# Reshaping a nanobody against a leaf beetle protein

The target is Longitudinals lacking protein-like from Chrysomelidae, possibly a single domain of it: MEDSELFGLRWDNYQSNLAASLYSLYKDMELCDVTISADGKSLRAHKNVLSVCSPYFKELFMANPGKDTTIILHGVDYNTLCSILEFIYQGEVTICQEEYEQFIRVAETLKLQGPTNNSSSLSSVNWIYNIGFTFIKM

The starting binder is a nanobody: QVQLVESGGGLVRPGGSLRLSCAASGSISDLEFMGWYRQAPGKQRELVARIRRLGGTRYADSVKGRFTISRDNAKNAVYLQMNSLKPEDTAVYYCNAYKGFSSGTQYWGQGTQVTVSS

Residues are numbered sequentially along each chain, without an antibody numbering scheme. Every structure and outcome here is computed, and no binding has been measured.

The site combines helices bearing target Y23, Y26, K27, Y78, N79, C82, S83, E86, E98 and E99 with a loop running from E92 to C96. The nanobody's CDR2 lies mainly against the helices, while CDR1 and CDR3 meet the loop. Each round makes one or more swaps in the parent sequence, the best design so far, and is compared with it.

## Round 1: F33L, G56R and Y98V

Binder F33 in CDR1 rests on target T94 and M138, and G56 in CDR2 grazes Y78, N79 and C82. Binder Y98 in CDR3 hydrogen-bonds to target T94 and lies against it, I136 and M138.

The variant ranks lower and has no reliable pose. Removing aromatic rings near T94 or crowding position 56 could be responsible.

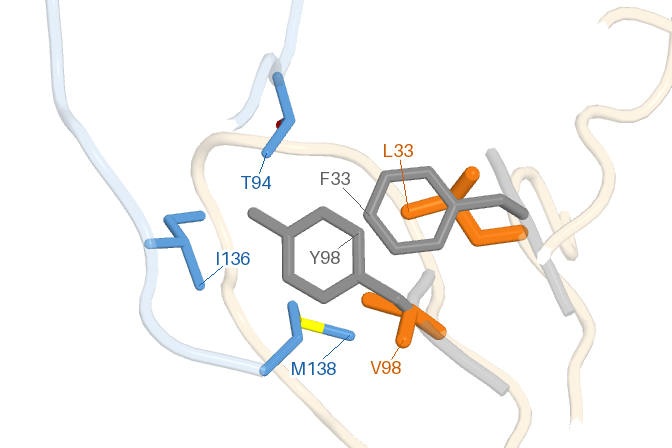
Y98V and F33L laid onto the parent's pose near T94, I136 and M138, with old side chains gray, new ones orange and target residues blue. Here and below, any dashes link polar atoms that lie close in one sampled model; the text follows the consensus of the predictions, so the two can differ.

## Round 2: F101T

Binder F101 in CDR3 lies against target E92 and T134.

With threonine, predicted affinity falls and the binder's placement becomes uncertain. A short, branched side chain probably cannot cover the same surface.

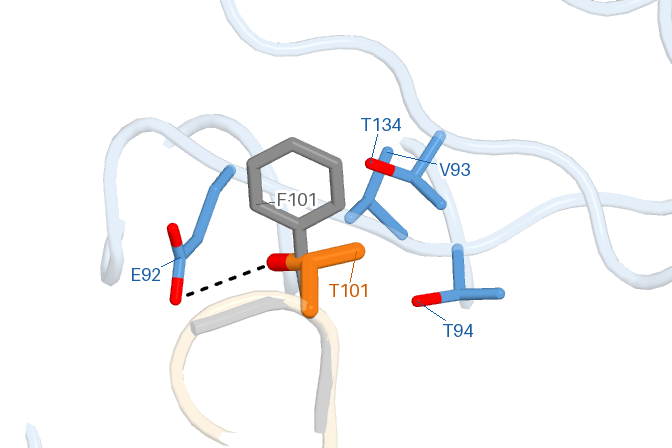
F101T beside target E92, V93, T94 and T134.

## Round 3: R52N and G56T

Binder R52 in CDR2 hydrogen-bonds to target N79 and the T94 backbone, touches S83 and forms a salt bridge with E99. Binder G56 sits at the surface of target Y78, N79 and C82.

The pair is predicted to be damaging, and no dependable complex emerges. Asparagine lacks arginine's reach and charge, though the added bulk at 56 may also matter.

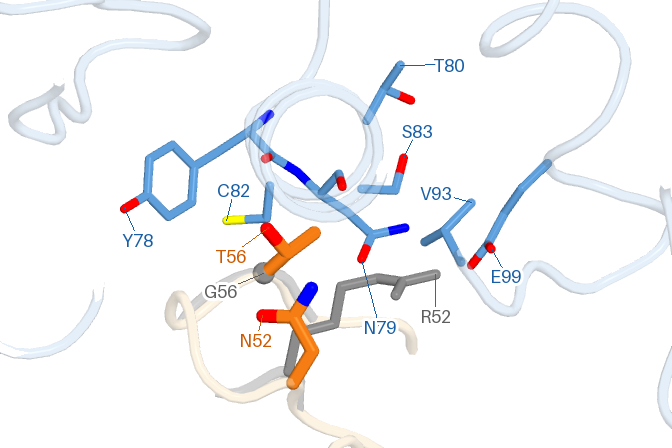
R52N and G56T laid onto the parent's pose near target Y78, N79, C82, S83 and E99.

## Round 4: R52K, T57G and F101A

Binder R52 links the target's helices to its loop, T57 in CDR2 brushes target N79, and F101 covers E92 and T134.

This combination ranks lower, with no convincing pose. Lysine keeps the charge but offers fewer hydrogen-bonding options, glycine adds flexibility, and alanine gives up the ring. Their effects cannot be separated.

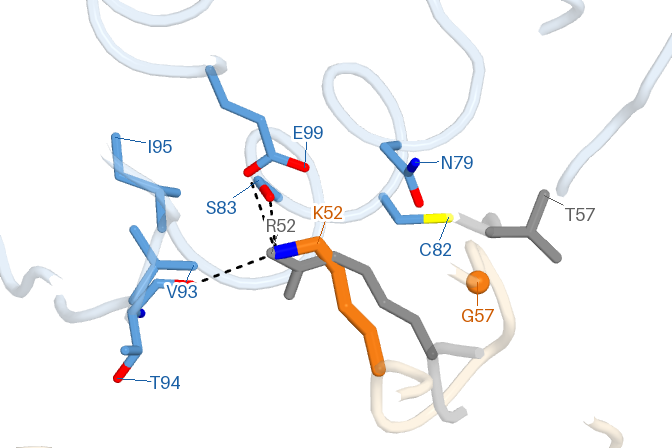
R52K and T57G near target N79, S83, T94 and E99.

## Round 5: G55V

Binder G55 in CDR2 only just reaches target Y78.

The swap is expected to reduce affinity, and the pose is no longer well defined. Glycine may permit a backbone turn that valine resists.

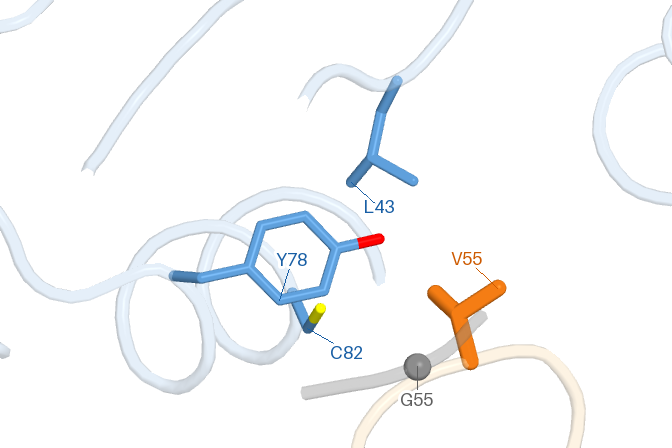
G55V near target L43, Y78 and C82.

## Round 6: D30A

Binder D30 in CDR1 forms a salt bridge with target K27.

Predicted affinity falls, leaving no trustworthy pose. Alanine cannot pair with lysine, so the bridge may help position the starting design.

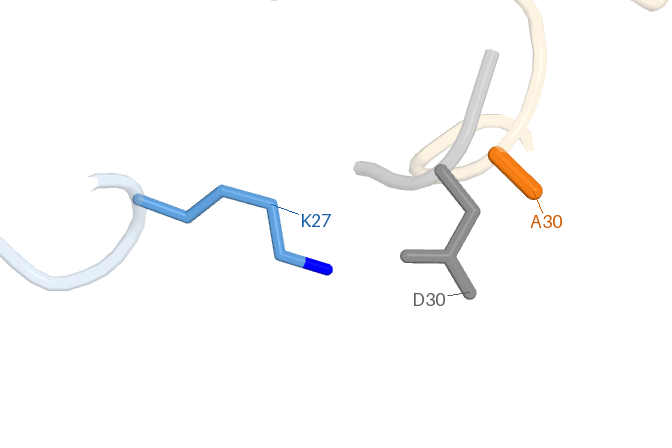
D30A beside target K27.

## Round 7: G56N

This swap changes binder G56 alone, next to target Y78, N79 and C82.

It ranks lower, again without a settled pose. Even a modest polar side chain seems hard to accommodate here. The starting design remains the parent sequence.

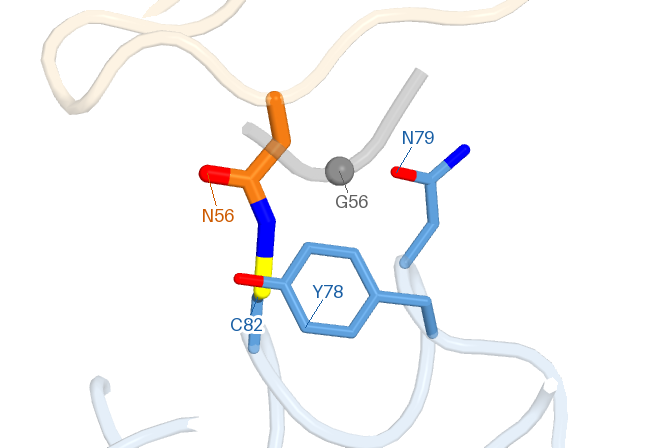
G56N beside target Y78, N79 and C82.

## Round 8: E32Q, L54M and Q106M

Binder E32 in CDR1 lies against target T94, hydrogen-bonding to its side chain and backbone. Binder L54 in CDR2 rests on target Y26, and Q106 in CDR3 on M138.

The modelled interaction gets much stronger, and all three swaps enter the parent sequence. Binder Q32 keeps the bond to the T94 backbone and now touches E86. M54 stays on Y26 and adds a hydrogen bond from its backbone to Y78, while M106 only skims I136. Binder R52 trades packing on S83 for a hydrogen bond, F33 leaves T94, and R53 loses a salt bridge to E86 in this model.

Removing a negative charge near target E86 and E92 may help, as may methionine's flexibility, but no swap can be credited individually.

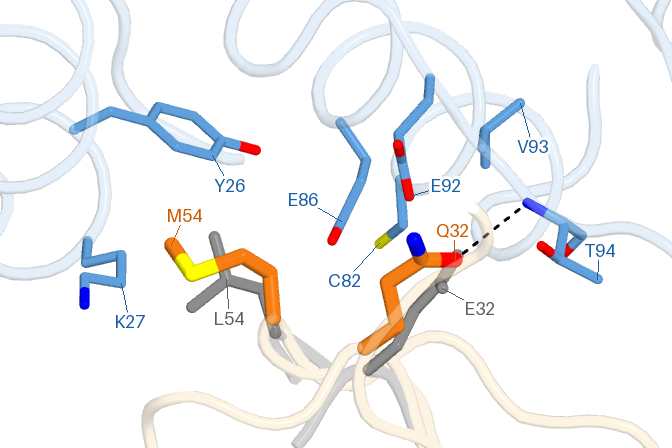
L54M and E32Q near target Y26, K27, E86, E92 and T94.

## Round 9: R58T

Binder R58 in CDR2 stretches across target C96, E98 and E99.

The threonine variant ranks lower. T58 hydrogen-bonds to E99 but loses the packing, which suggests that this acidic patch suits a long, positive side chain.

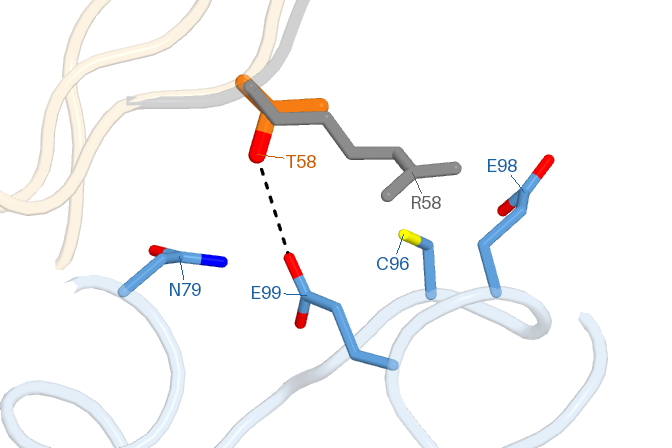
R58T near target C96, E98 and E99.

## Round 10: F101M

Binder F101 lies on target E92 and T134, and its backbone now hydrogen-bonds to E92.

Predicted affinity rises, so M101 is carried forward. The contacts are unchanged and do not explain the gain. Methionine may supply the nonpolar reach that threonine lacks while fitting more easily than a rigid ring.

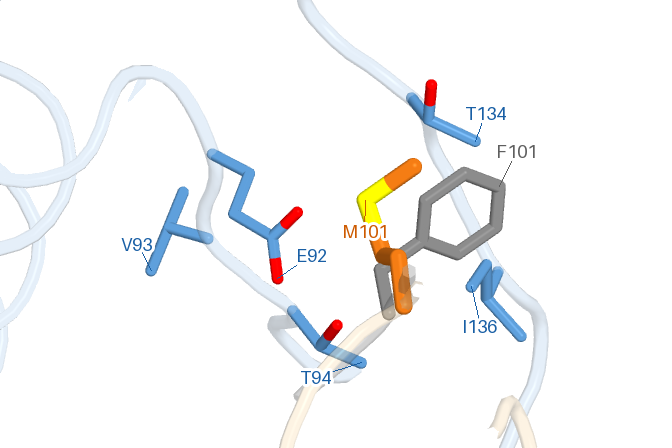
F101M beside target E92, T94, T134 and I136.

## Round 11: Y98I

Binder Y98 both rests on target T94 and hydrogen-bonds to it.

The variant ranks far lower and cannot be placed reliably. Isoleucine is hydrophobic but has neither ring nor hydroxyl, so nonpolar character alone appears insufficient.

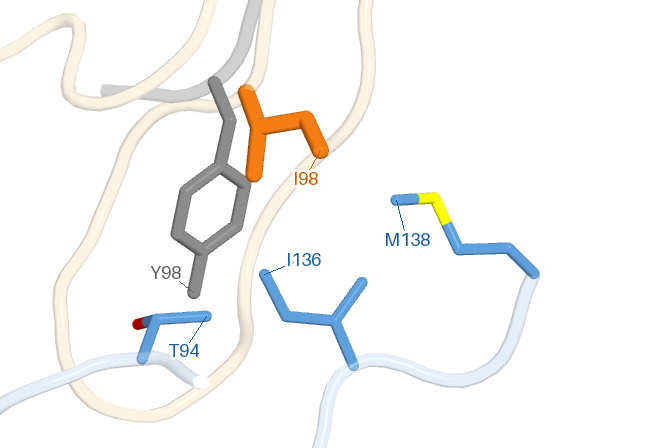
Y98I near target T94, I136 and M138.

## Round 12: L31F and R53V

Binder L31 in CDR1 has no lasting target contact. In the current parent's model, R53 in CDR2 hydrogen-bonds to target Y23, lies against Y23 and K27, and bridges to E86, with its positive charge close to that of K27.

The pair is predicted to be advantageous, and both swaps are kept. V53 sits against K27 and E86, and binder R52 now packs and forms a salt bridge with E86. Binder Q32 loses its contact with E86, and M54 one with target L43.

Valine plausibly relieves repulsion from K27 and frees E86 for R52. F31 still makes no steady contact, though an indirect contribution is possible.

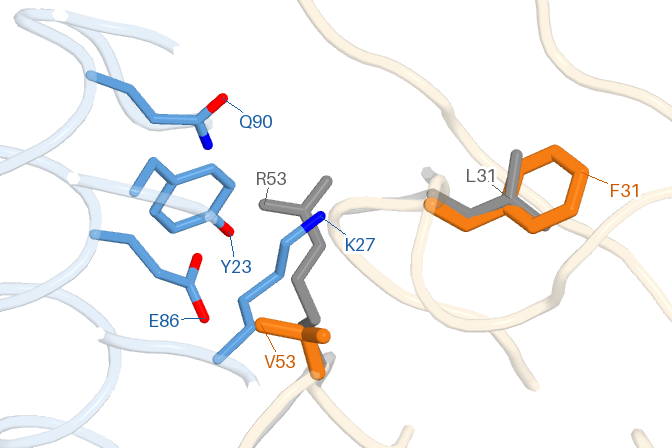
R53V and L31F with target Y23, K27, E86 and Q90.

## Round 13: Q32R and M101F

Binder Q32 touches target V93 and hydrogen-bonds to the T94 backbone. M101 lies on E92 and bonds to it through its own backbone.

The modelled interaction gets weaker. R32 turns to target Q90 and E92, forming a salt bridge with E92 but giving up the T94 bond. F101 keeps methionine's contacts. Binder R52 shifts toward N79, S83 and E99, and neither it nor V53 still packs on E86.

The new bridge may not repay these losses, but restoring phenylalanine, already less favored at 101, could also explain the decline.

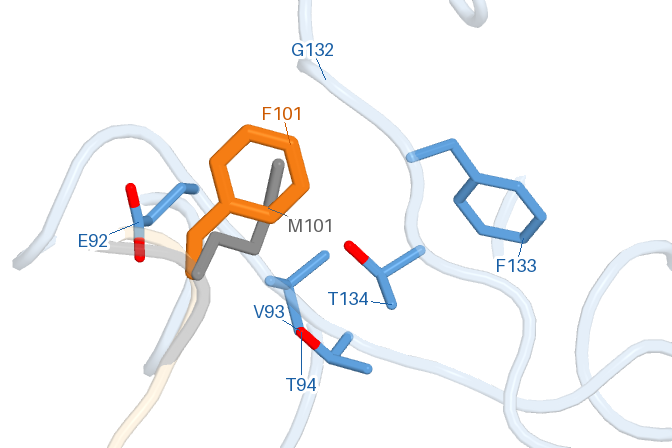
M101F near target E92, V93, T94 and T134.

## Round 14: R58I and Y98Q

Binder R58 spans target C96, E98 and E99, with a salt bridge to E99. Binder Y98 holds target T94 through packing and a hydrogen bond.

Predicted affinity falls sharply. I58 touches only C96, and Q98 has no steady partner. Binder Q32 loses V93 and T94, and R52 moves from packing on E86 toward N79 and S83, while D30 regains its bridge to K27. Both swaps probably contribute, since each position also fares poorly when changed alone.

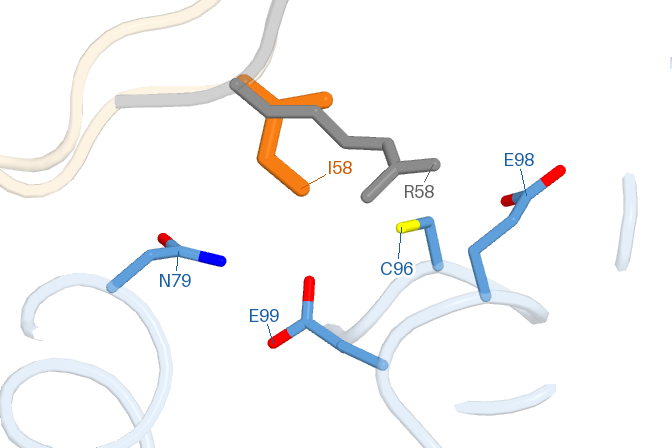
R58I near target C96, E98 and E99.

## Round 15: T57P

Binder T57 makes only glancing contact with target N79.

Proline is expected to reduce affinity greatly. Its backbone hydrogen-bonds to N79, binder D30 pairs with K27, and R52 reaches C82. However, R52 loses E86, and binder S29 loses a backbone hydrogen bond to K27. Proline's constrained backbone may reshape CDR2 at a cost that outweighs the new contacts.

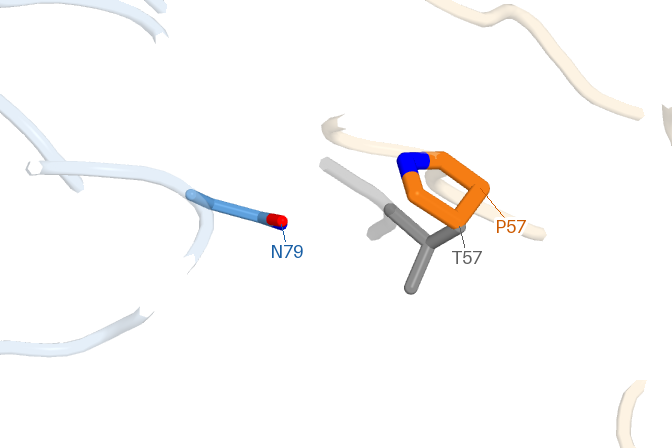
T57P beside target N79.

## Round 16: G56D

Binder G56 still lies lightly against target Y78, N79 and C82.

The aspartate variant ranks far lower. D56 packs on these same residues, and binder R52 and M54 gain contacts nearby, but R52 no longer packs on E86 and Q32 loses V93 and T94. As every variant replacing G56 ranks lower, any side chain here may push the binder out of position.

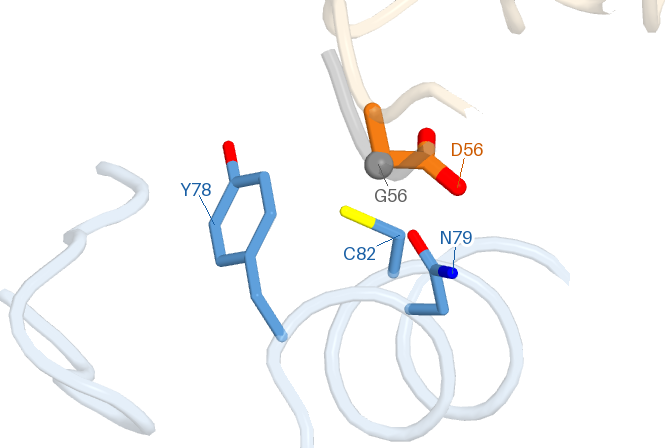
G56D beside target Y78, N79 and C82.

## The resulting design

The best design comes from round 12 and carries L31F, E32Q, R53V, L54M, F101M and Q106M. It ranks far higher than the start, with a confidently predicted interface.

Its sequence is: QVQLVESGGGLVRPGGSLRLSCAASGSISDFQFMGWYRQAPGKQRELVARIRVMGGTRYADSVKGRFTISRDNAKNAVYLQMNSLKPEDTAVYYCNAYKGMSSGTMYWGQGTQVTVSS

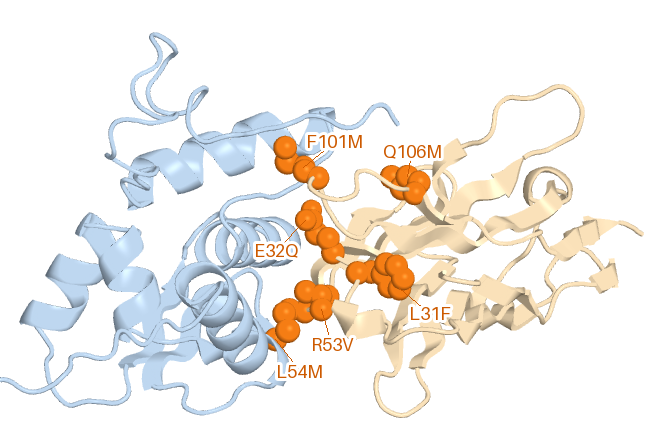
The final complex, with the target pale blue, the binder pale orange and side chains that differ from the start as orange spheres.

## What this target wants from a binder

The predictions favor a firm hold on the target's loop around T94. Binder Y98 supplies a ring and a hydrogen bond, F33 adds packing, and Q32 and R52 bond to the T94 backbone. Against target E92, flexible methionine at binder position 101 is preferred to phenylalanine or threonine.

On the helices, the models favor arginine facing acidic residues, with binder R52 at target E86 and R58 at E98 and E99. Near target K27 and Y26, the best design uses uncharged V53 and M54 and a backbone bond from S29, although V53, M54 and Q32 each arrived with other swaps. Binder D30 appears to matter in the starting design, but its salt bridge is absent from the final interface.

The predictions argue against replacing binder G55 or G56, putting proline at 57, shortening R58 or removing the tyrosine at 98. They also discourage gaining new contacts at the expense of those with target E86 and T94.